The target is the bacterial CRISPR system Cms protein Csm2.

Target sequence: MTVFNLWKDREKGLIDPLLFSETAEKFAREIGGEGKKGRNLNKGTQLRRFFDEIVRLQSQAKNDAEKWSNLLPYIHMLVSKAAYAEGRKLVSSSFVDLIKSGINQIETPRDLNVFTNFFESFMGFYKLYGPN

Starting nanobody (VHH), numbered sequentially along the chain: DVQLQASGGGSVQAGGSLRLSCVASQNILEFHLMGWYRQVPGSQRERVALILPRMTDYAGSVEGRFTISRDNAKNSIYLQMNNLKPEDSAVYYCRAISKKEYWGQGTQVTVSS

A model of the two together, with the target as the first chain:
Amino acid sequence: MTVFNLWKDREKGLIDPLLFSETAEKFAREIGGEGKKGRNLNKGTQLRRFFDEIVRLQSQAKNDAEKWSNLLPYIHMLVSKAAYAEGRKLVSSSFVDLIKSGINQIETPRDLNVFTNFFESFMGFYKLYGPN
Amino acid sequence: DVQLQASGGGSVQAGGSLRLSCVASQNILEFHLMGWYRQVPGSQRERVALILPRMTDYAGSVEGRFTISRDNAKNSIYLQMNNLKPEDSAVYYCRAISKKEYWGQGTQVTVSS
Repeated sequence: MTVFNLWKDREKGLIDPLLFSETAEKFAREIGGEGKKGRNLNKGTQLRRFFDEIVRLQSQAKNDAEKWSNLLPYIHMLVSKAAYAEGRKLVSSSFVDLIKSGINQIETPRDLNVFTNFFESFMGFYKLYGPN
Repeated sequence: DVQLQASGGGSVQAGGSLRLSCVASQNILEFHLMGWYRQVPGSQRERVALILPRMTDYAGSVEGRFTISRDNAKNSIYLQMNNLKPEDSAVYYCRAISKKEYWGQGTQVTVSS
């Protein structure tokens, strides 16, 4: 299930013009709001673990482009990690859906770069909207 | 309490350049997202540019012409505005986000044909 799009037109390389702004802020508002209602749910430190991992994978892809096919399974492992964290009630299903939707759109290093930038923007807005 | 002071606006002819500055009263390393917005009377504020630790983002109408930057030592962000057009005329506001959001008072940019 896709809950947002990285690309307006993937073939033309046109990123969704609202992705890093309105879309990122909307999800930060939603997921942050859920975190404020729950006990230990969607804490910024927990979500940052996912962001740090995607940044690490992005760096690896940049350092060795021939490594991409080996990296892709580890990128998709983040979906499993999100589901595990959900089972422990550390993250909401909304966060899992965000991760799943973003990861499922990643086929090339360019897709990973766009998703990483989206996630950074999301984390920036999350400072305002997330639980203390 | 954080204060943001925007400056550098003015009047220029189309094709000209301006550089806006936004100075924070506190260390800007505490803000994970800062940016510039603009407003024409009768309209809502619109995003012009955002700056985060690892990325920048621009509205389509200004991409390639405007550049946002940060100077941590001066607690400032800037907006370099090149090849200005009459439709860029607006009051420009800086924004900073931490656990609260803060807005500058704005600086007027007027571009004449």

All structures and outcomes here are computed, so each comparison reflects a modelled interface rather than a binding experiment.

## Variant 1: L33I/R54S

L33I/R54S increases predicted affinity over the starting design. In CDR1, Ile33 packs against target Gly124 and Phe125, as the leucine does. In CDR2, Arg54 lies against target Val55 and Glu120, with a backbone hydrogen bond to the latter. Ser54 gives up that packing but keeps the backbone bond and adds another hydrogen bond to Glu120, a natural partner for a small hydroxyl side chain. Framework Arg47 of the binder also gains a salt bridge with target Glu22.

The new polar contacts may explain the gain, although this comparison cannot apportion it between the mutations. Both are carried forward, and this variant becomes the reference, the best design so far.

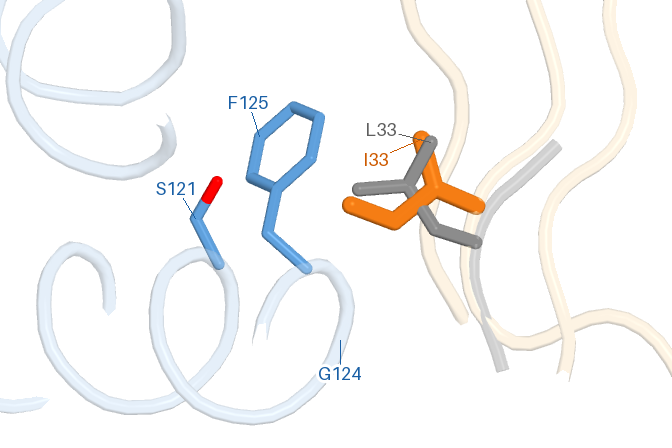
L33I beside target Ser121, Gly124 and Phe125, with the old side chain in gray, the new one in orange and target residues in blue. Only one of the repeated predictions is pictured each time, with dashes for its possible hydrogen bonds; the description keeps to bonds found in a majority of the models.

## Variant 2: R95D

With R95D, predicted affinity falls sharply. In the reference, Arg95 at the start of CDR3 forms a salt bridge with target Glu25, whereas the variant cannot be placed on the target with confidence. Aspartate is much shorter and reverses the charge, so it probably replaces an attraction to Glu25 with a repulsion. Arg95 is retained.

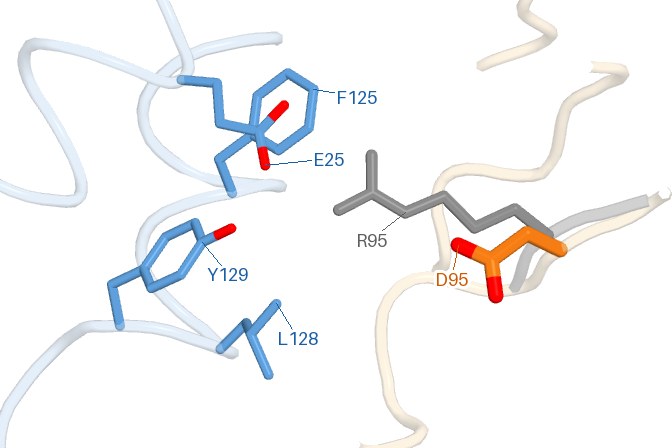
R95D laid onto the reference pose, near target Glu25, Phe125, Leu128 and Tyr129.

## Variant 3: S98G

The S98G variant is a poorer predicted binder than the reference. The backbone hydrogen bond between this CDR3 position and target Leu128 survives, as it needs no side chain. The differences appear in CDR1, where binder His32 stops packing against target Gly124 and Lys127, while binder Phe31 gains a backbone hydrogen bond to Lys127. The added flexibility of glycine may let the neighbouring loops settle less favorably. The reference keeps Ser98.

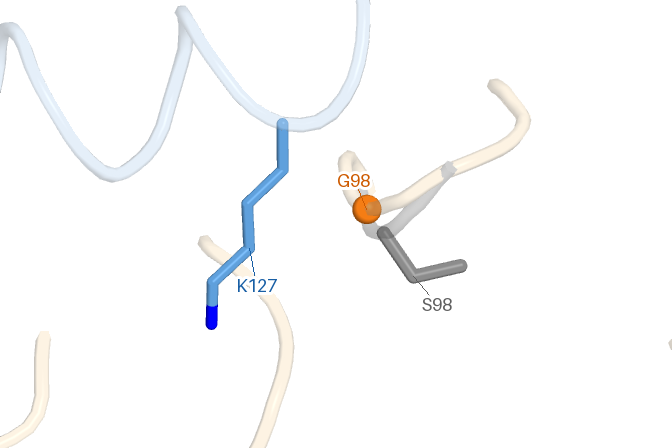
S98G shown with target Lys127.

## Variant 4: I33W

Predicted affinity is much lower with I33W. Binder Ile33 rests on target Gly124 and Phe125, but with tryptophan there the model finds no reliable binding arrangement. Because glycine has no side chain, the binder can approach the target helix closely at this point. A large, rigid indole ring probably does not fit in that space, despite being hydrophobic. The mutation is dropped.

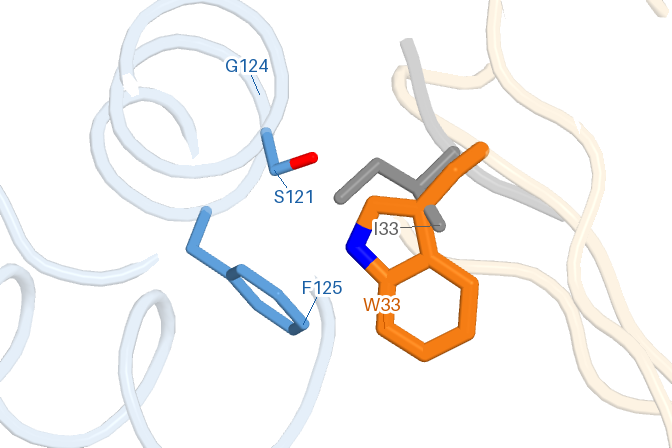
I33W next to target Ser121, Gly124 and Phe125.

## Variant 5: I97V

I97V yields a better predicted binder. In CDR3, Ile97 packs against target Phe125 and Leu128, while valine, one carbon smaller, touches only Leu128. Losing a contact does not in itself explain an improvement. One possibility is that valine keeps the branched, hydrophobic character suited to this patch while fitting more easily. The variant becomes the reference, carrying L33I/R54S/I97V.

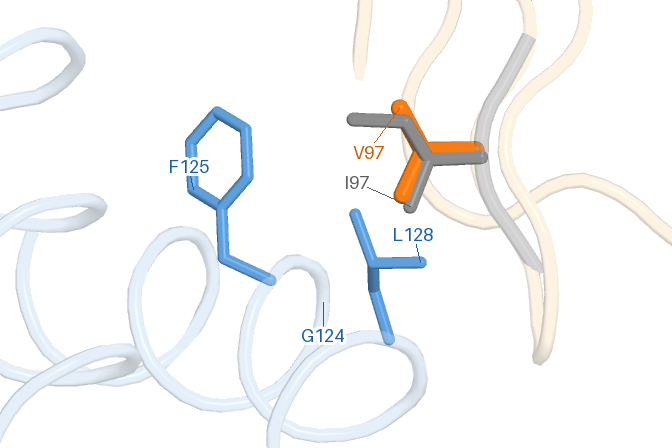
I97V with target Gly124, Phe125 and Leu128.

## Variant 6: H32Y/K99V

Combining H32Y with K99V causes a large decrease in predicted affinity. In the reference, His32 in CDR1 and Lys99 in CDR3 both pack against target Lys127. Tyr32 has no consistent contact with the target, and Val99 only grazes its Lys127 and Leu128.

A lysine offers a long aliphatic stem to pack against, and the bulkier ring and shorter valine may both be poorly placed to use it. Their separate effects are unknown, and neither mutation is kept.

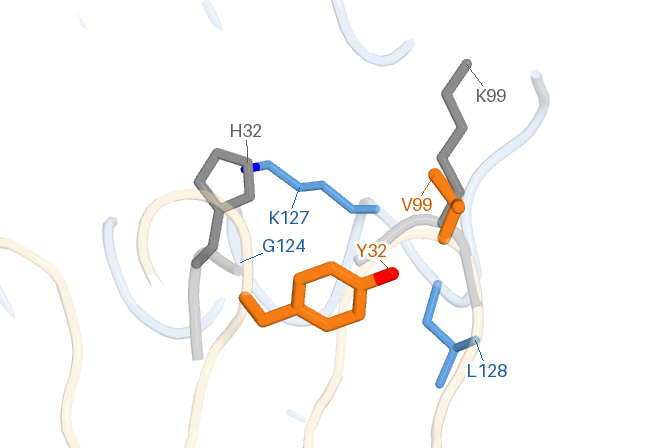
H32Y/K99V around target Gly124, Lys127 and Leu128.

## Variant 7: L50M

L50M leaves predicted affinity essentially unchanged. Leu50 in CDR2 packs against target Ser21, and the more flexible methionine keeps that contact while also reaching target Phe125. The position appears to accept either of these similarly sized hydrophobic residues, with no evident benefit from the extra reach. Leucine stays in the reference.

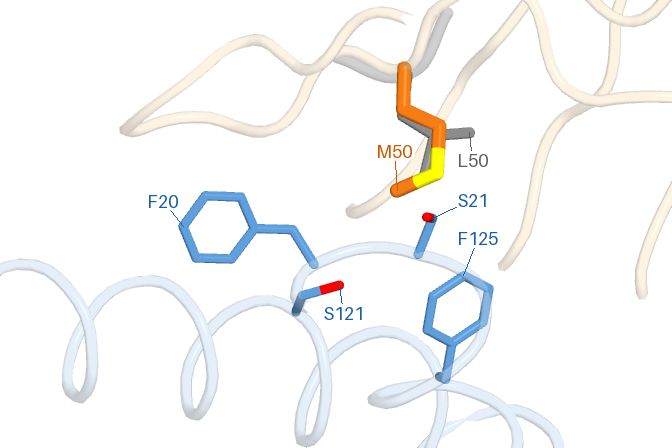
L50M among target Phe20, Ser21, Ser121 and Phe125.

## Variant 8: L50E

Predicted affinity drops steeply with L50E. In place of the packing between binder Leu50 and target Ser21, the prediction offers no trustworthy complex. Since methionine is tolerated, charge is a likelier cause than length. Glutamate would have to shed water near target Phe20 and Phe125, which offer no compensating positive charge. The reference is unchanged.

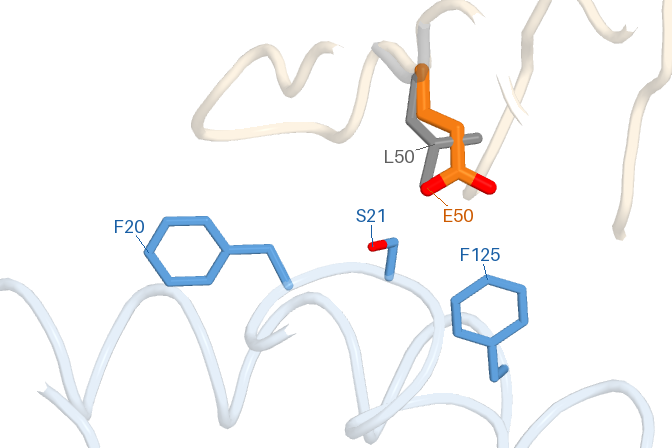
L50E superimposed on the reference pose, with target Phe20, Ser21 and Phe125.

## Variant 9: M55L/R95K

The M55L/R95K variant has lower predicted affinity than the reference. Met55 in CDR2 packs against target Phe20 and Asn117, and leucine preserves both contacts while adding Glu120. Binder Lys95, however, makes no lasting contact with the target, so the salt bridge to Glu25 is lost.

Lysine keeps the positive charge but lacks the reach and broad hydrogen-bonding head of arginine. That loss is the more plausible cause, though the mutations are not tested separately. Both are discarded.

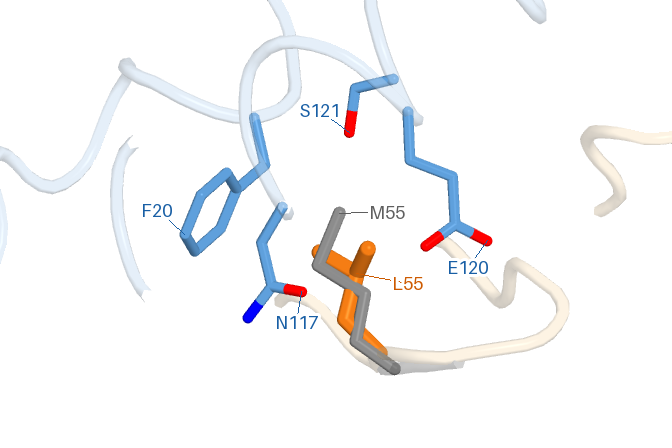
M55L beside target Phe20, Asn117, Glu120 and Ser121.

## Variant 10: E101W

E101W makes the nanobody a far poorer predicted binder. Glu101 in CDR3 packs against target Leu128, and the tryptophan variant has no well-defined placement on the target. A larger nonpolar side chain might seem a good partner for leucine, but the ring may disturb the seating of CDR3. Removing a negative charge near target Arg29 could also matter, although no salt bridge is modelled there. Glu101 remains.

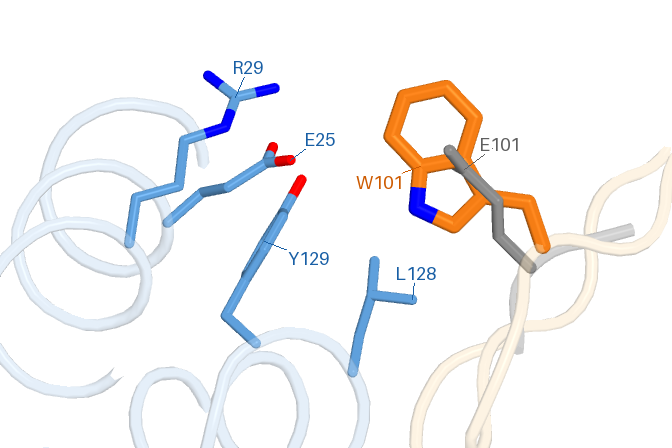
E101W near target Glu25, Arg29, Leu128 and Tyr129.

## Variant 11: L52N/K99Q

For L52N/K99Q, predicted affinity is far below that of the reference. Leu52 in CDR2 packs against target Glu120 and Ser121. Asparagine exchanges this packing for a hydrogen bond to Ser121, and nearby binder Ser54 loses its backbone hydrogen bond to Glu120. In CDR3, Gln99 makes only marginal contact with target Lys127 and Leu128, where lysine packs against Lys127.

The new hydrogen bond apparently cannot offset weaker contacts in both loops. Neither mutation can be held responsible alone, and neither is carried forward.

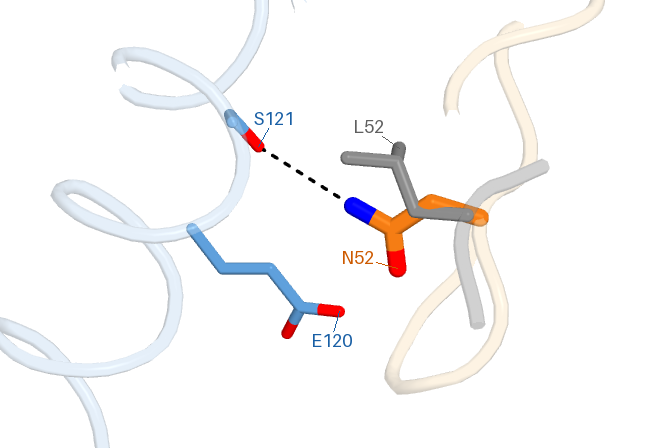
L52N with target Glu120 and Ser121.

## Variant 12: I33R

I33R greatly decreases predicted affinity. The packing of binder Ile33 on target Gly124 and Phe125 gives way to a complex that cannot be modelled with confidence. Arginine would bring a long, charged side chain into a close, largely nonpolar contact. Together with the tryptophan result, this suggests that the site has little room for large residues of either kind. The reference retains Ile33.

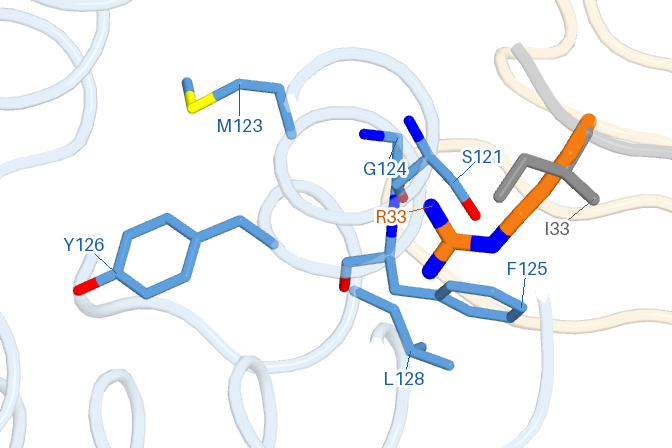
I33R laid onto the reference pose, with target Ser121, Met123, Gly124, Phe125, Tyr126 and Leu128.

## Variant 13: M55F

With M55F, predicted affinity increases. Binder Phe55 keeps the contacts of methionine with target Phe20 and Asn117 and extends to Glu120. Elsewhere, binder Val97 now packs against target Phe125.

A flat aromatic ring is a good chemical match for Phe20 and may seat the whole binder more snugly. Leu55 reaches the same target residues in variant 9, but the accompanying R95K prevents a direct comparison. M55F is added to the reference, which now carries L33I/R54S/M55F/I97V.

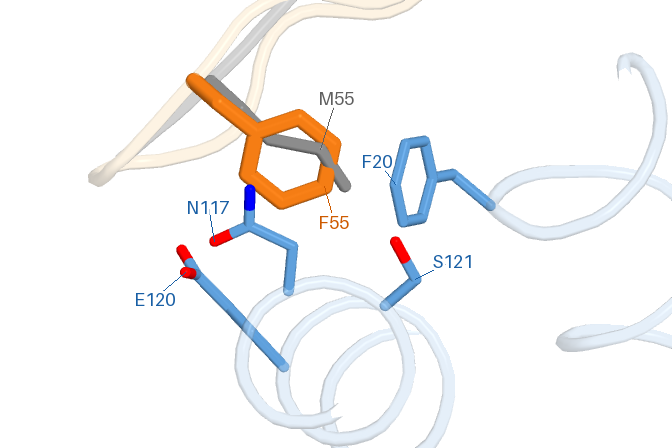
M55F alongside target Phe20, Asn117, Glu120 and Ser121.

## Variant 14: I33L

Restoring the starting residue with I33L lowers predicted affinity. In the current reference, binder Ile33 packs against target Ser121, Gly124 and Phe125, whereas leucine touches only Phe125. In CDR3, Val97 also loses its contact with target Phe125, and Lys99 its contact with target Lys127.

The two side chains are isomers, so shape is the likely difference: isoleucine branches nearer the backbone and seems to fill this shallow site better. The result supports a contribution from L33I in variant 1, though the background has since changed. Ile33 is kept.

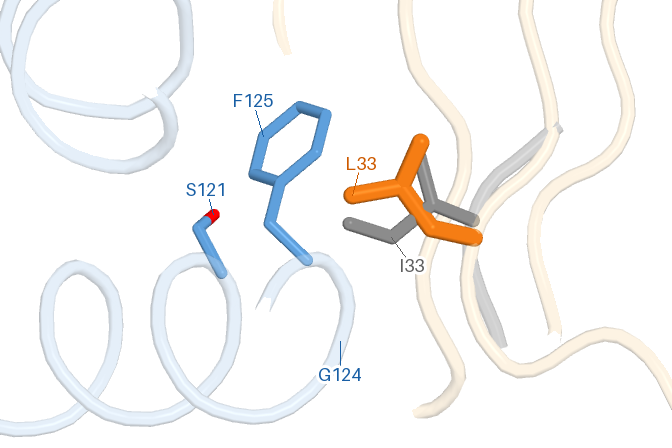
I33L facing target Ser121, Gly124 and Phe125.

## Variant 15: R95N/S98D

R95N/S98D is a poorer predicted binder than the reference. Binder Asn95 has no persistent target contact to replace the salt bridge between arginine and target Glu25. Binder Asp98 keeps the backbone hydrogen bond to target Leu128 and adds a salt bridge with target Lys127. Binder His32 gains a hydrogen bond to the backbone of target Glu120, but the packing of binder Val97 on Phe125 and Lys99 on Lys127 disappears.

The new polar contacts do not appear to make up for these losses. The effect of S98D alone remains unknown, and the pair is not adopted.

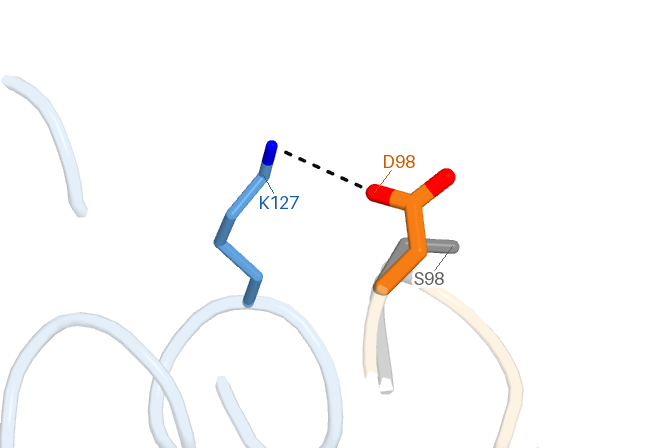
S98D shown with target Lys127.

## Variant 16: R95I/S98R

A large loss of predicted affinity follows R95I/S98R. In the reference, these CDR3 positions supply the salt bridge to target Glu25 and the backbone hydrogen bond to target Leu128. The variant yields no dependable pose, so its contacts cannot be assessed. Isoleucine cannot pair with Glu25, and binder Arg98 would place a positive charge near target Lys127. Either or both could contribute, and the reference stands.

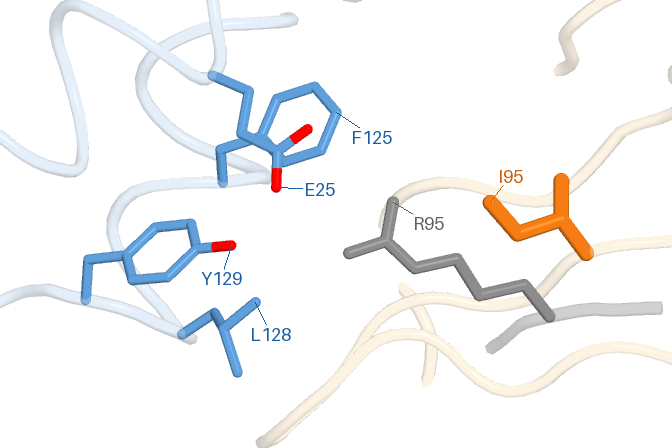
R95I overlaid on the reference pose, with target Glu25, Phe125, Leu128 and Tyr129.

## Variant 17: F55I/E101W

Predicted affinity is much lower for F55I/E101W. Locally little changes: binder Ile55 still packs against target Phe20, Asn117 and Glu120, and binder Trp101 against target Leu128. The losses lie elsewhere, as binder Ile33 leaves target Ser121, Arg95 loses its salt bridge with target Glu25, and Val97 leaves target Phe125.

E101W is strongly unfavorable by itself in variant 10, so it may account for much of the decrease, perhaps by displacing CDR3. The share due to F55I is unresolved. Neither mutation is kept.

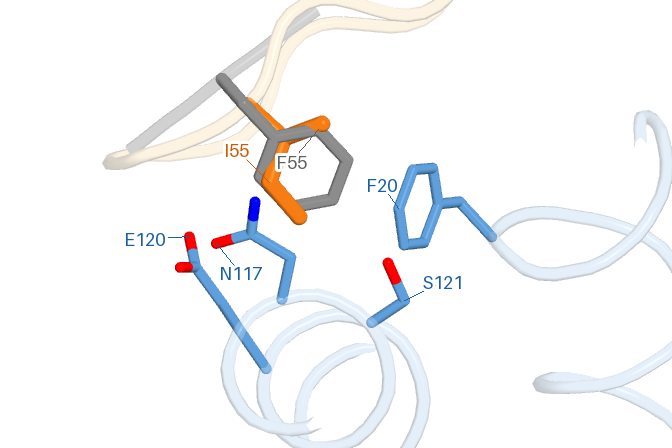
F55I beside target Phe20, Asn117, Glu120 and Ser121.

## Best design and target preferences

The best design is variant 13, carrying L33I/R54S/M55F/I97V. Its interface is modelled with confidence, and its predicted affinity is much higher than that of the starting nanobody.

Final sequence: DVQLQASGGGSVQAGGSLRLSCVASQNILEFHIMGWYRQVPGSQRERVALILPSFTDYAGSVEGRFTISRDNAKNSIYLQMNNLKPEDSAVYYCRAVSKKEYWGQGTQVTVSS

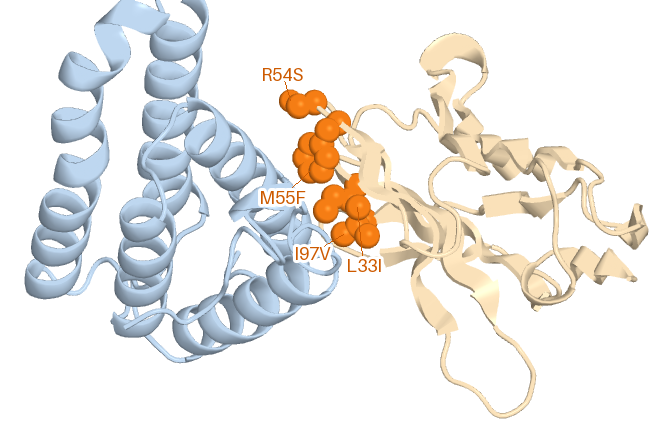
The whole final complex, with the target in pale blue, the binder in pale orange and side chains that differ from the start as orange spheres.

The predictions favor compact, branched hydrophobic residues against the target surface formed by Ser121, Gly124, Phe125 and Leu128: isoleucine at binder position 33 and valine at 97. Toward target Phe20, they favor phenylalanine over methionine at binder position 55. Position 50 accepts leucine or methionine against target Ser21. Binder Leu52 and Ser54 supply packing and hydrogen bonds at target Glu120, although neither is tested alone.

The acidic part of the target is best met by arginine. Binder Arg95 pairs with Glu25, and every variant replacing it has lower predicted affinity. Binder Arg47, never mutated, pairs with target Glu22 and hydrogen-bonds to Ser21 and the Pro17 backbone. In CDR3, the predictions support keeping Ser98 and Glu101 against target Leu128 and, less certainly, Lys99 against target Lys127.

They disfavor tryptophan or arginine at binder position 33, a negative charge at 50 or 95, glycine at 98 and tryptophan at 101. Overall, they favor careful matching of hydrophobic shape while the existing salt bridges and backbone hydrogen bonds stay in place.